Fitting an antibody to a helical face of a sigma factor

How can one binding surface cover oily side chains while also satisfying the charged and polar groups beside them? That is the problem posed by this site on an RNA polymerase sigma factor from Photobacterium, where helices present aromatic rings and leucines alongside aspartates, a glutamine and an arginine. The binder is an antibody Fv. Every structure here is modelled, and every verdict on binding is a prediction drawn from the modelled interface, not a measurement.

Target: MNILNNGLLNESDLICFFQKNRIKRNEIFSLLIKPYWSSLYSRCMYRINDRSSIDDVVQDVLLRIYQALPKYFHKGMFKTWIYTIADNVCYSHLAKKMIYNKKKHFNK

Starting design: VH: QVQLVESGGNVVQPGRSLRLSCTASGFISIFTDFHWVRQAPDKGLEWVAIIRQQSGRQFYADSVKGRFTISRDNSKDTLYLQMNSLRAEDTAVYYCAKSNRQFYQYYGMDVWGQGTTVTVSS VL: DIQMTQSPSTLSASVGDRVTITCRASQSISSNLAWYQQKPGKAPKLLIYKASTLQSGVPSRFSGSGSGTEFTLTISGLQPDDFATYYCQQYNSGYTFGQGTKVEIK

Computed backbone of the complex, before any changes:
């Protein structure tokens, strides 16, 4: 049994494995984020209120978390930390919306 | 090592409905999107629909919009295609496929099922 | 809607040949293009994404190039396993396949 797929590892263990195991980072990241996914999506959708933009916004959120996670150090604060990142991405997106004309690879 | 298996293909009369299923096994990441792609006899590939795992948003080809519905039951790792008001031109092998969209990078449809055959004839 | 046109529709080639397949988009798709191989009775297999990035496990004799509206798939040193039908697919806006190119062994 792959211990990383067990779901019995606590959040701190998965964060530690992400920071130390560069080969399996995408799998570990997916396991870390899955419990929060519906709440992250709802939080972004509430702030953006634009279904045509939401896919790009959530990709930005995930990328920002992924890039920042190697230096994450705040035990017990993970949920608050990812929500703060999500809010900041949403605010940045809303500011950029005033400029418009941003091409998206997967827009339809 | 994701595997996709389609089922539910059948022979039906025009105007009837049919529901296809696609069961996924293996690790499904949060970056995964699911598609239906069809191929009429001796014809090329035609994209039909996508459901995005992250947002649950669905998009459809114009040829099926309003008649087909893609959906997913995350508790069973199962993808569905509900096909209503079927027409002769819907006759095809239907594939489910997965793609990853990771940080704006589309990695193509890297895993495909074996296909399930739908025949719409009088 | 972005339309994808492949050429040629069919080509005959011998083992060892260099084969080039062209795909044209009706409007710019940047580099948002993938190539697939399909053998009779089988599901398609991804070869290339982002116009030129080779999928893991695909032999290095396959290569892709292009951006904007014109793209090529090249097979250097054609092998018996390579005769199949090849499809391009844009993913810049929606998902549209080309009509396919059948590569037959001479």
């Amino acid at each position: 049994m792959n211990i990383l797929n067990n779901g019995l590892l606590n959040e701190s263990d998965l964060i530690c494995f992400f920071q130390k195991n560069r080969i399996k980072r995408n799998e570990i990241f997916s396991l870390l984020i899955k419990p929060y996914w519906s709440s992250l999506y709802s939080r972004c959708m509430y702030r953006i209120n634009d279904r045509s933009s939401i896919d790009d916004v959530v990709q930005d959120v995930l990328l920002r978390i992924y890039q920042a996670l190697p230096k994450y150090f705040h035990k017990g604060m993970f949920k608050t930390w990812i929500y703060t990142i999500a809010d900041n991405v949403c605010y940045s997106h809303l500011a950029k919306k005033m400029i418009y004309n941003k091409k998206k690879h997967f827009n339809k | 090592q994701v595997q996709l298996v389609e089922s539910g293909g059948n022979v039906v009369q025009p105007g009837r409905s049919l529901r296809l299923s696609c069961t996924a096994s293996g690790f499904i990441s949060i970056f995964t999107d699911f598609h239906w792609v069809r191929q009429a006899p001796d014809k090329g590939l035609e994209w039909v629909a996508i459901i995005r795992q992250q947002s649950g948003r669905q998009f459809y080809a114009d040829s099926v919009k309003g008649r087909f519905t893609i959906s997913r039951d995350n508790s069973k790792d199962t993808l569905y295609l509900q096909m209503n008001s079927l027409r002769a031109e819907d006759t095809a092998v239907y594939y489910c496929a997965k793609s990853n969209r990771q940080f704006y990078q589309y990695y193509g449809m890297d895993v495909w099922g074996q296909g399930t055959t739908v025949t719409v004839s009088s | 809607d972005i339309q994808m046109t492949q050429s040629p529709s069919t080509l005959s080639a011998s083992v060892g040949d260099r084969v080039t397949i062209t795909c044209r988009a009706s409007q710019s798709i940047s580099s948002n293009l993938a190539w697939y191989q399909q053998k009779p009775g089988k599901a398609p297999k991804l070869l290339i994404y982002k116009a030129s990035t080779l999928q893991s496990g695909v032999p290095s004799r396959f290569s892709g190039s292009g951006s904007g509206t014109e793209f090529t798939l090249t097979i250097s040193g054609l092998q018996p396993d390579d005769f199949a039908t090849y499809y391009c697919q844009q993913y810049n806006s929606g998902y549209t396949f080309g009509q396919g190119t059948k590569v037959e062994i001479k």

The prefixes H: and L: mark the binder's heavy and light chains, and residues without a prefix belong to the target. Numbering is sequential along each chain and follows no antibody scheme. Each round makes a mutation in the working design, the best so far, and is judged against it.

The first round tries H:Y104F in CDR-H3. H:Tyr104 lies against Asp56, Gln59 and Asp60, and hydrogen-bonds to Asp60 and the backbone of Asp56. Does the mutation favour binding or disfavour it? Neither, the prediction suggests, so the working design stands. Phenylalanine loses those bonds but keeps the packing, adding contact with the target's Phe106 and a backbone hydrogen bond to Gln59. The hydroxyl appears dispensable.

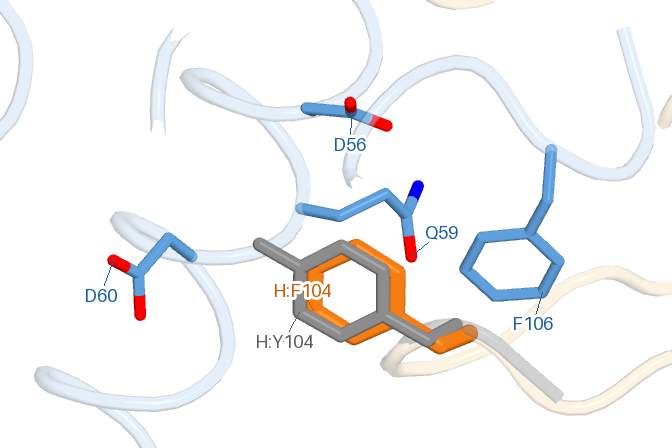
H:Y104F with Asp56, Gln59, Asp60 and Phe106, showing the old side chain in gray, the new one in orange and target residues in blue. Throughout, dashed lines are the polar contacts of just the one model drawn; a bond that most other predictions lack is treated as absent in the text.

H:Y106R replaces a CDR-H3 tyrosine that has no lasting contact with the target. Can you tell whether binding gets worse or better? Most likely neither, as modelled, and the tyrosine stays. Arginine finds no regular partner either, which probably explains the tie. Nearby, H:Tyr104 gains contact with Leu63 and loses its bond to the Asp56 backbone.

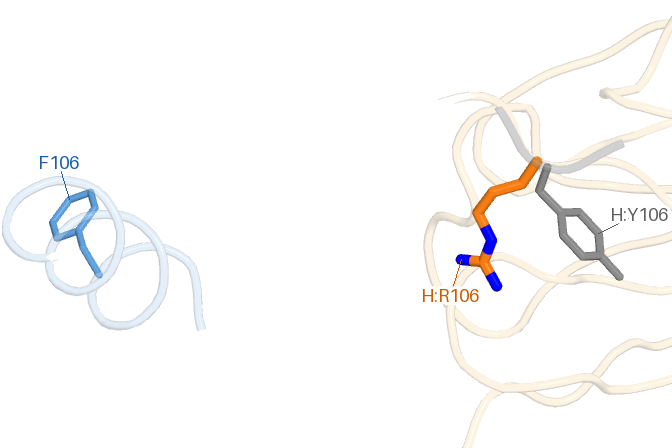
H:Y106R with the target's Phe106.

L:S93I changes a CDR-L3 serine, also without a persistent target contact. Does it compromise recognition? No, predicted recognition is about the same, and the mutation is set aside. Isoleucine does not engage the target either, so its added hydrophobic surface presumably goes unused.

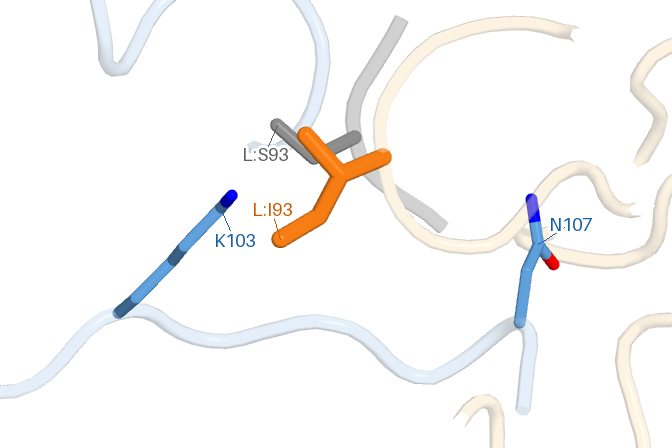
L:S93I with the target's Lys103 and Asn107.

H:R101W swaps a CDR-H3 arginine that rests against Gln59. In which direction does it push binding? Downward, by prediction, so arginine is retained. The variant cannot be placed reliably on the target, leaving its contacts unknown. The rigid double ring may be too bulky for this spot.

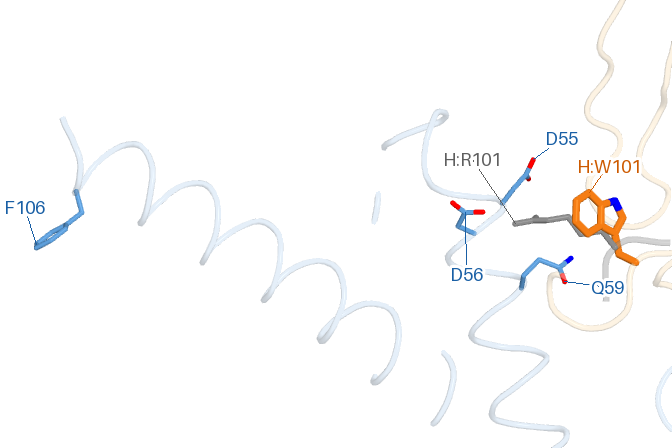
H:R101W with the target's Asp55, Asp56, Gln59 and Phe106.

H:I30V shortens a CDR-H1 isoleucine that nestles among Phe29, Ser30, Ile33, Lys34 and Leu62, with a backbone hydrogen bond to Ser30. Would this variant bind more weakly than the working design, or more strongly? More weakly, the model predicts, and it is dropped. No dependable bound arrangement emerges, but the exact shape of isoleucine may matter in such close surroundings.

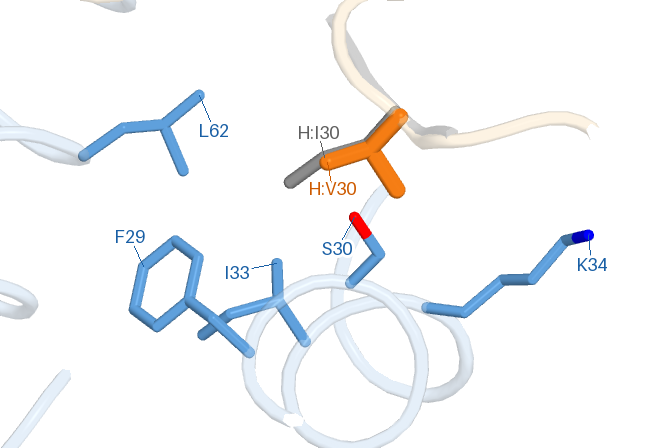
H:I30V with the target's Phe29, Ser30, Ile33, Lys34 and Leu62.

H:Y104T returns to the tyrosine lying across Asp56, Gln59 and Asp60. Does it weaken or strengthen the association? It is predicted to weaken it, and tyrosine stays. The new contacts are uncertain. Since phenylalanine is tolerated and the small, hydroxyl-bearing threonine is not, the broad ring seems to be what counts.

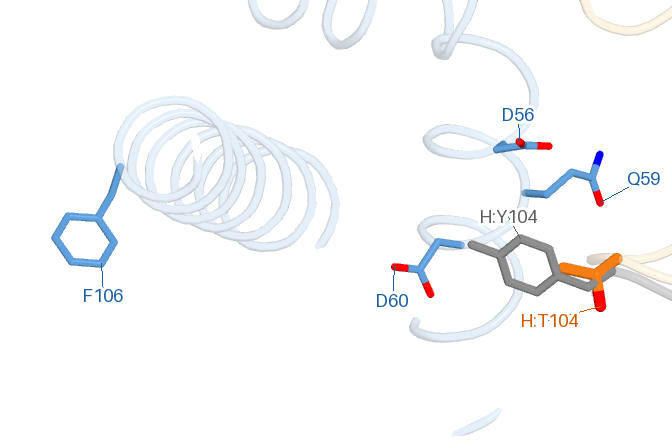
H:Y104T with the target's Asp56, Gln59, Asp60 and Phe106.

H:Q54F alters CDR-H2, where H:Gln54 touches Trp37, makes a backbone hydrogen bond to it, and also hydrogen-bonds to Gln59. Does the mutation favour binding or disfavour it? It disfavours it in the model and is discarded. With no trustworthy structure to inspect, we can only suppose that a stiff, wide ring fits poorly beside Trp37.

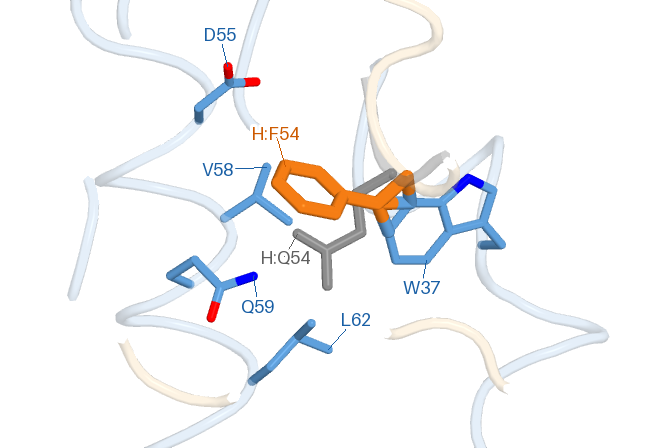
H:Q54F with the target's Trp37, Asp55, Val58, Gln59 and Leu62.

H:F59P replaces a CDR-H2 phenylalanine that leans on Lys108. Can you tell whether binding gets worse or better? Worse is the prediction, so phenylalanine remains. The binder's placement is unresolved. Proline removes the aromatic surface and constrains the backbone, and either effect could be responsible.

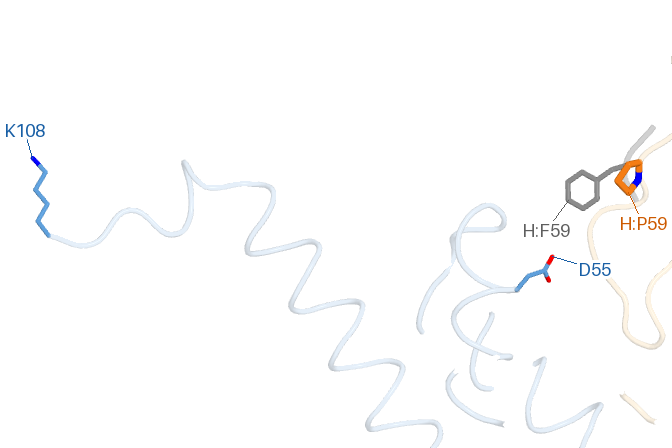
H:F59P with the target's Asp55 and Lys108.

H:G56R changes a CDR-H2 glycine with no sustained target contact. Does it compromise recognition? No, predicted recognition improves greatly, and this variant becomes the working design. H:Arg56 hydrogen-bonds to Ser38, lies against Tyr41 and makes a backbone hydrogen bond to Arg51. Elsewhere, H:Ile30 trades Leu62 for Trp37, H:Phe31 meets Asn26, and H:Gln54 reaches Leu62. The gain plausibly comes from a long side chain with a polar tip engaging surface that glycine cannot reach.

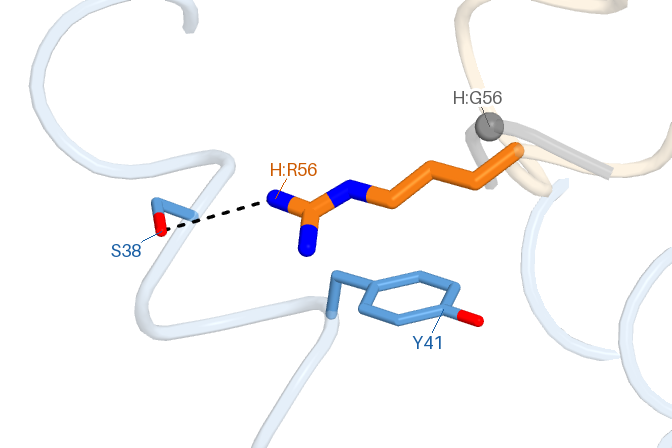
H:G56R with the target's Ser38 and Tyr41.

H:R57K changes the next residue along. H:Arg57 forms a salt bridge with Asp55 and touches Ile54 and Arg51, despite sharing the latter's positive charge. In which direction does the mutation push binding? Sharply downward in the prediction, so arginine stays. The lysine variant yields no reliable complex. As the charge is unchanged, the reach and hydrogen-bonding geometry of arginine's flat guanidinium group probably matter.

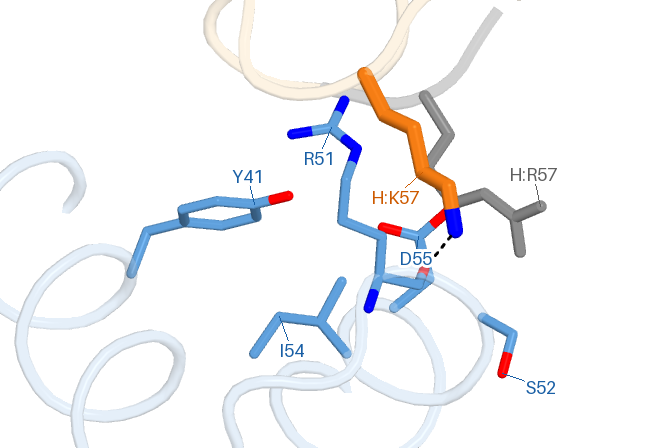
H:R57K with the target's Tyr41, Arg51, Ser52, Ile54 and Asp55.

H:F103Y adds a hydroxyl in CDR-H3, where H:Phe103 sits against Leu62, Leu63 and Tyr66 and makes a backbone hydrogen bond to Gln59. Would the variant bind more weakly or more strongly? Much more weakly, as computed, and it is not kept. Its position on the target is unclear, but burying a hydroxyl in this hydrophobic patch could cause crowding or leave it without a bonding partner.

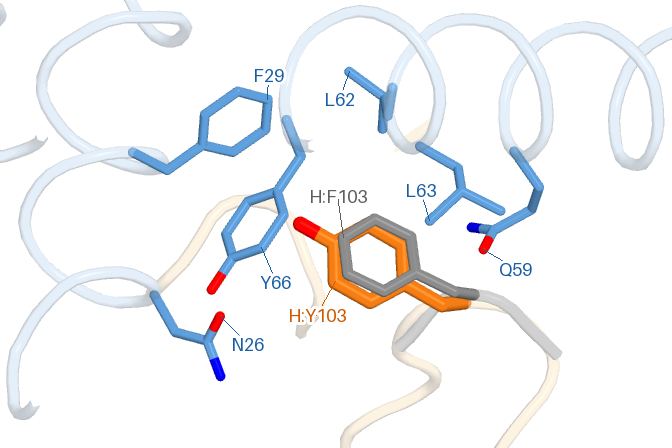
H:F103Y with the target's Asn26, Phe29, Gln59, Leu62, Leu63 and Tyr66.

H:R101E reverses the charge of H:Arg101, which now only grazes Gln59. Does it weaken or strengthen the association? It is predicted to weaken it severely, leaving the working design unchanged. The model offers no firm contacts to explain this. Repulsion from the acidic stretch around Asp55 and Asp56 is a reasonable guess.

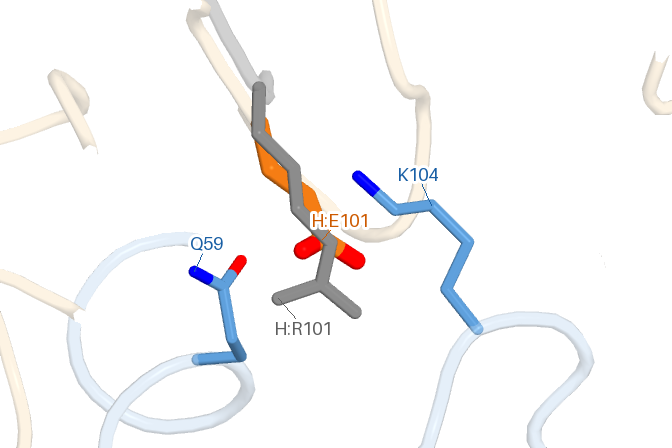
H:R101E with the target's Gln59 and Lys104.

H:I30L moves the branch point of H:Ile30, which now touches Ser30, Ile33 and Trp37 and keeps its backbone bond to Ser30. Does this favour binding or disfavour it? It disfavours predicted binding, so isoleucine stays. Leucine preserves those contacts and adds Leu62, while H:Arg101 gains a salt bridge with Asp55 and the charge of H:Arg57 is no longer close to Arg51. These changes look helpful and do not explain the result. Taken with valine, leucine suggests a preference for isoleucine's particular shape.

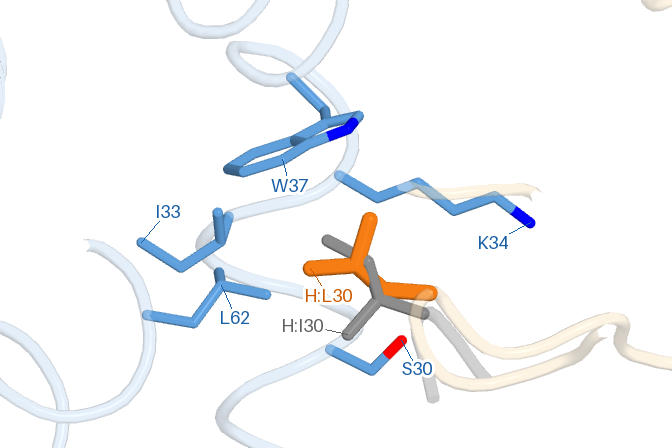
H:I30L with the target's Ser30, Ile33, Lys34, Trp37 and Leu62.

H:Q58A trims a CDR-H2 glutamine that just brushes Arg51. Can you tell whether binding gets worse or better? Worse, according to the model, and glutamine is retained. Alanine has no stable contact, and H:Arg56 loses its backbone hydrogen bond to Arg51. The glutamine may help hold the loop in position for its neighbours.

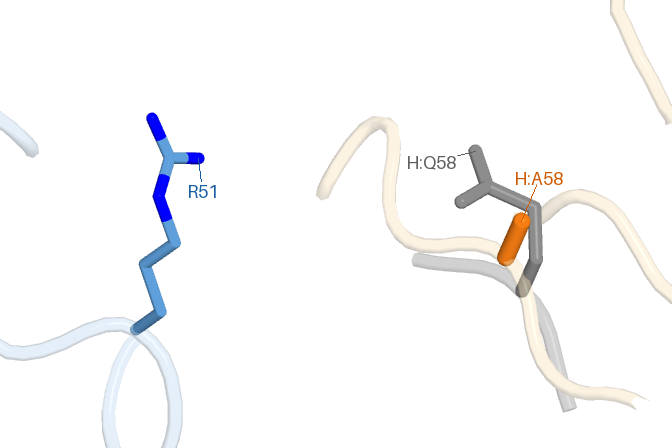
H:Q58A with the target's Arg51.

H:Q54L revisits H:Gln54, which now touches Leu62 while keeping its backbone bond to Trp37 and its hydrogen bond to Gln59. Does the mutation compromise recognition? No, modelled recognition improves, and the working design becomes H:G56R+H:Q54L. Leucine gives up the Gln59 bond, keeps the backbone bond and settles against Trp37, Val58 and Leu62. Meanwhile H:Tyr104 gains contact with Asp56, whereas H:Phe27 loses Ser30, H:Ile30 loses Trp37 and H:Phe31 loses Asn26. This hydrophobic patch seems to suit a compact aliphatic group better than the phenylalanine tried on the starting design.

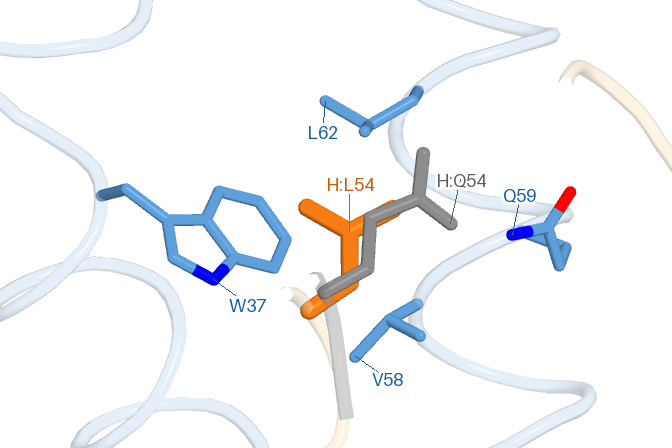
H:Q54L with the target's Trp37, Val58, Gln59 and Leu62.

H:R101Y replaces H:Arg101, which again rests against Gln59. In which direction does it push binding? Upward, by prediction, and the mutation joins the working design. Tyrosine also lies against Gln59, and H:Gln102 loses some packing against Asn26, so the contacts do not account for the gain. Perhaps a neutral single ring covers Gln59 well without tryptophan's bulk or glutamate's charge, although those were tried on earlier working designs.

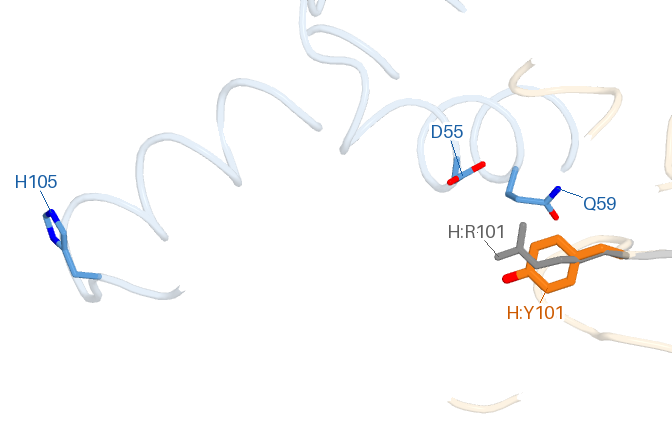
H:R101Y with the target's Asp55, Gln59 and His105.

The best design overall is H:G56R+H:Q54L+H:R101Y. It is predicted to bind far better than the starting design, and its interface is modelled with confidence.

Final design: VH: QVQLVESGGNVVQPGRSLRLSCTASGFISIFTDFHWVRQAPDKGLEWVAIIRQLSRRQFYADSVKGRFTISRDNSKDTLYLQMNSLRAEDTAVYYCAKSNYQFYQYYGMDVWGQGTTVTVSS VL: DIQMTQSPSTLSASVGDRVTITCRASQSISSNLAWYQQKPGKAPKLLIYKASTLQSGVPSRFSGSGSGTEFTLTISGLQPDDFATYYCQQYNSGYTFGQGTKVEIK

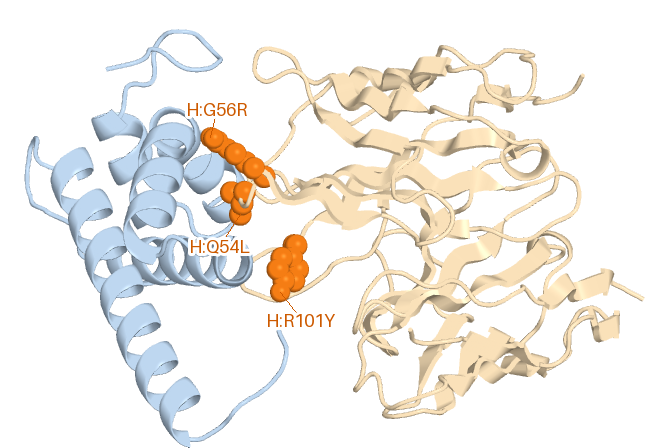
The whole final complex, with the target in pale blue, the binder in pale orange and the side chains changed by H:G56R+H:Q54L+H:R101Y as orange spheres.

What, then, does this target want from a binder? The predictions favour an interface carried by the heavy chain. In CDR-H2, they favour a medium aliphatic side chain, H:Leu54, against Trp37, Val58 and Leu62, and the long H:Arg56 against Tyr41. Asp55 takes salt bridges from H:Arg52 and H:Arg57 and a hydrogen bond from H:Ser55, while H:Gln58 and H:Phe59 are worth preserving. In CDR-H1, they favour H:Ile30 against Ser30, Ile33 and Lys34. In CDR-H3, they favour single aromatic rings: H:Tyr101 on Gln59, the nonpolar H:Phe103 on Leu62, Leu63 and Tyr66, and either tyrosine or phenylalanine at H:104.

The same predictions argue against glutamate or tryptophan at H:101, phenylalanine at H:54, alanine at H:58, proline at H:59 and threonine at H:104. They also warn against assuming that similar residues are interchangeable, since H:I30V, H:I30L, H:R57K and H:F103Y all look conservative and all lower predicted binding.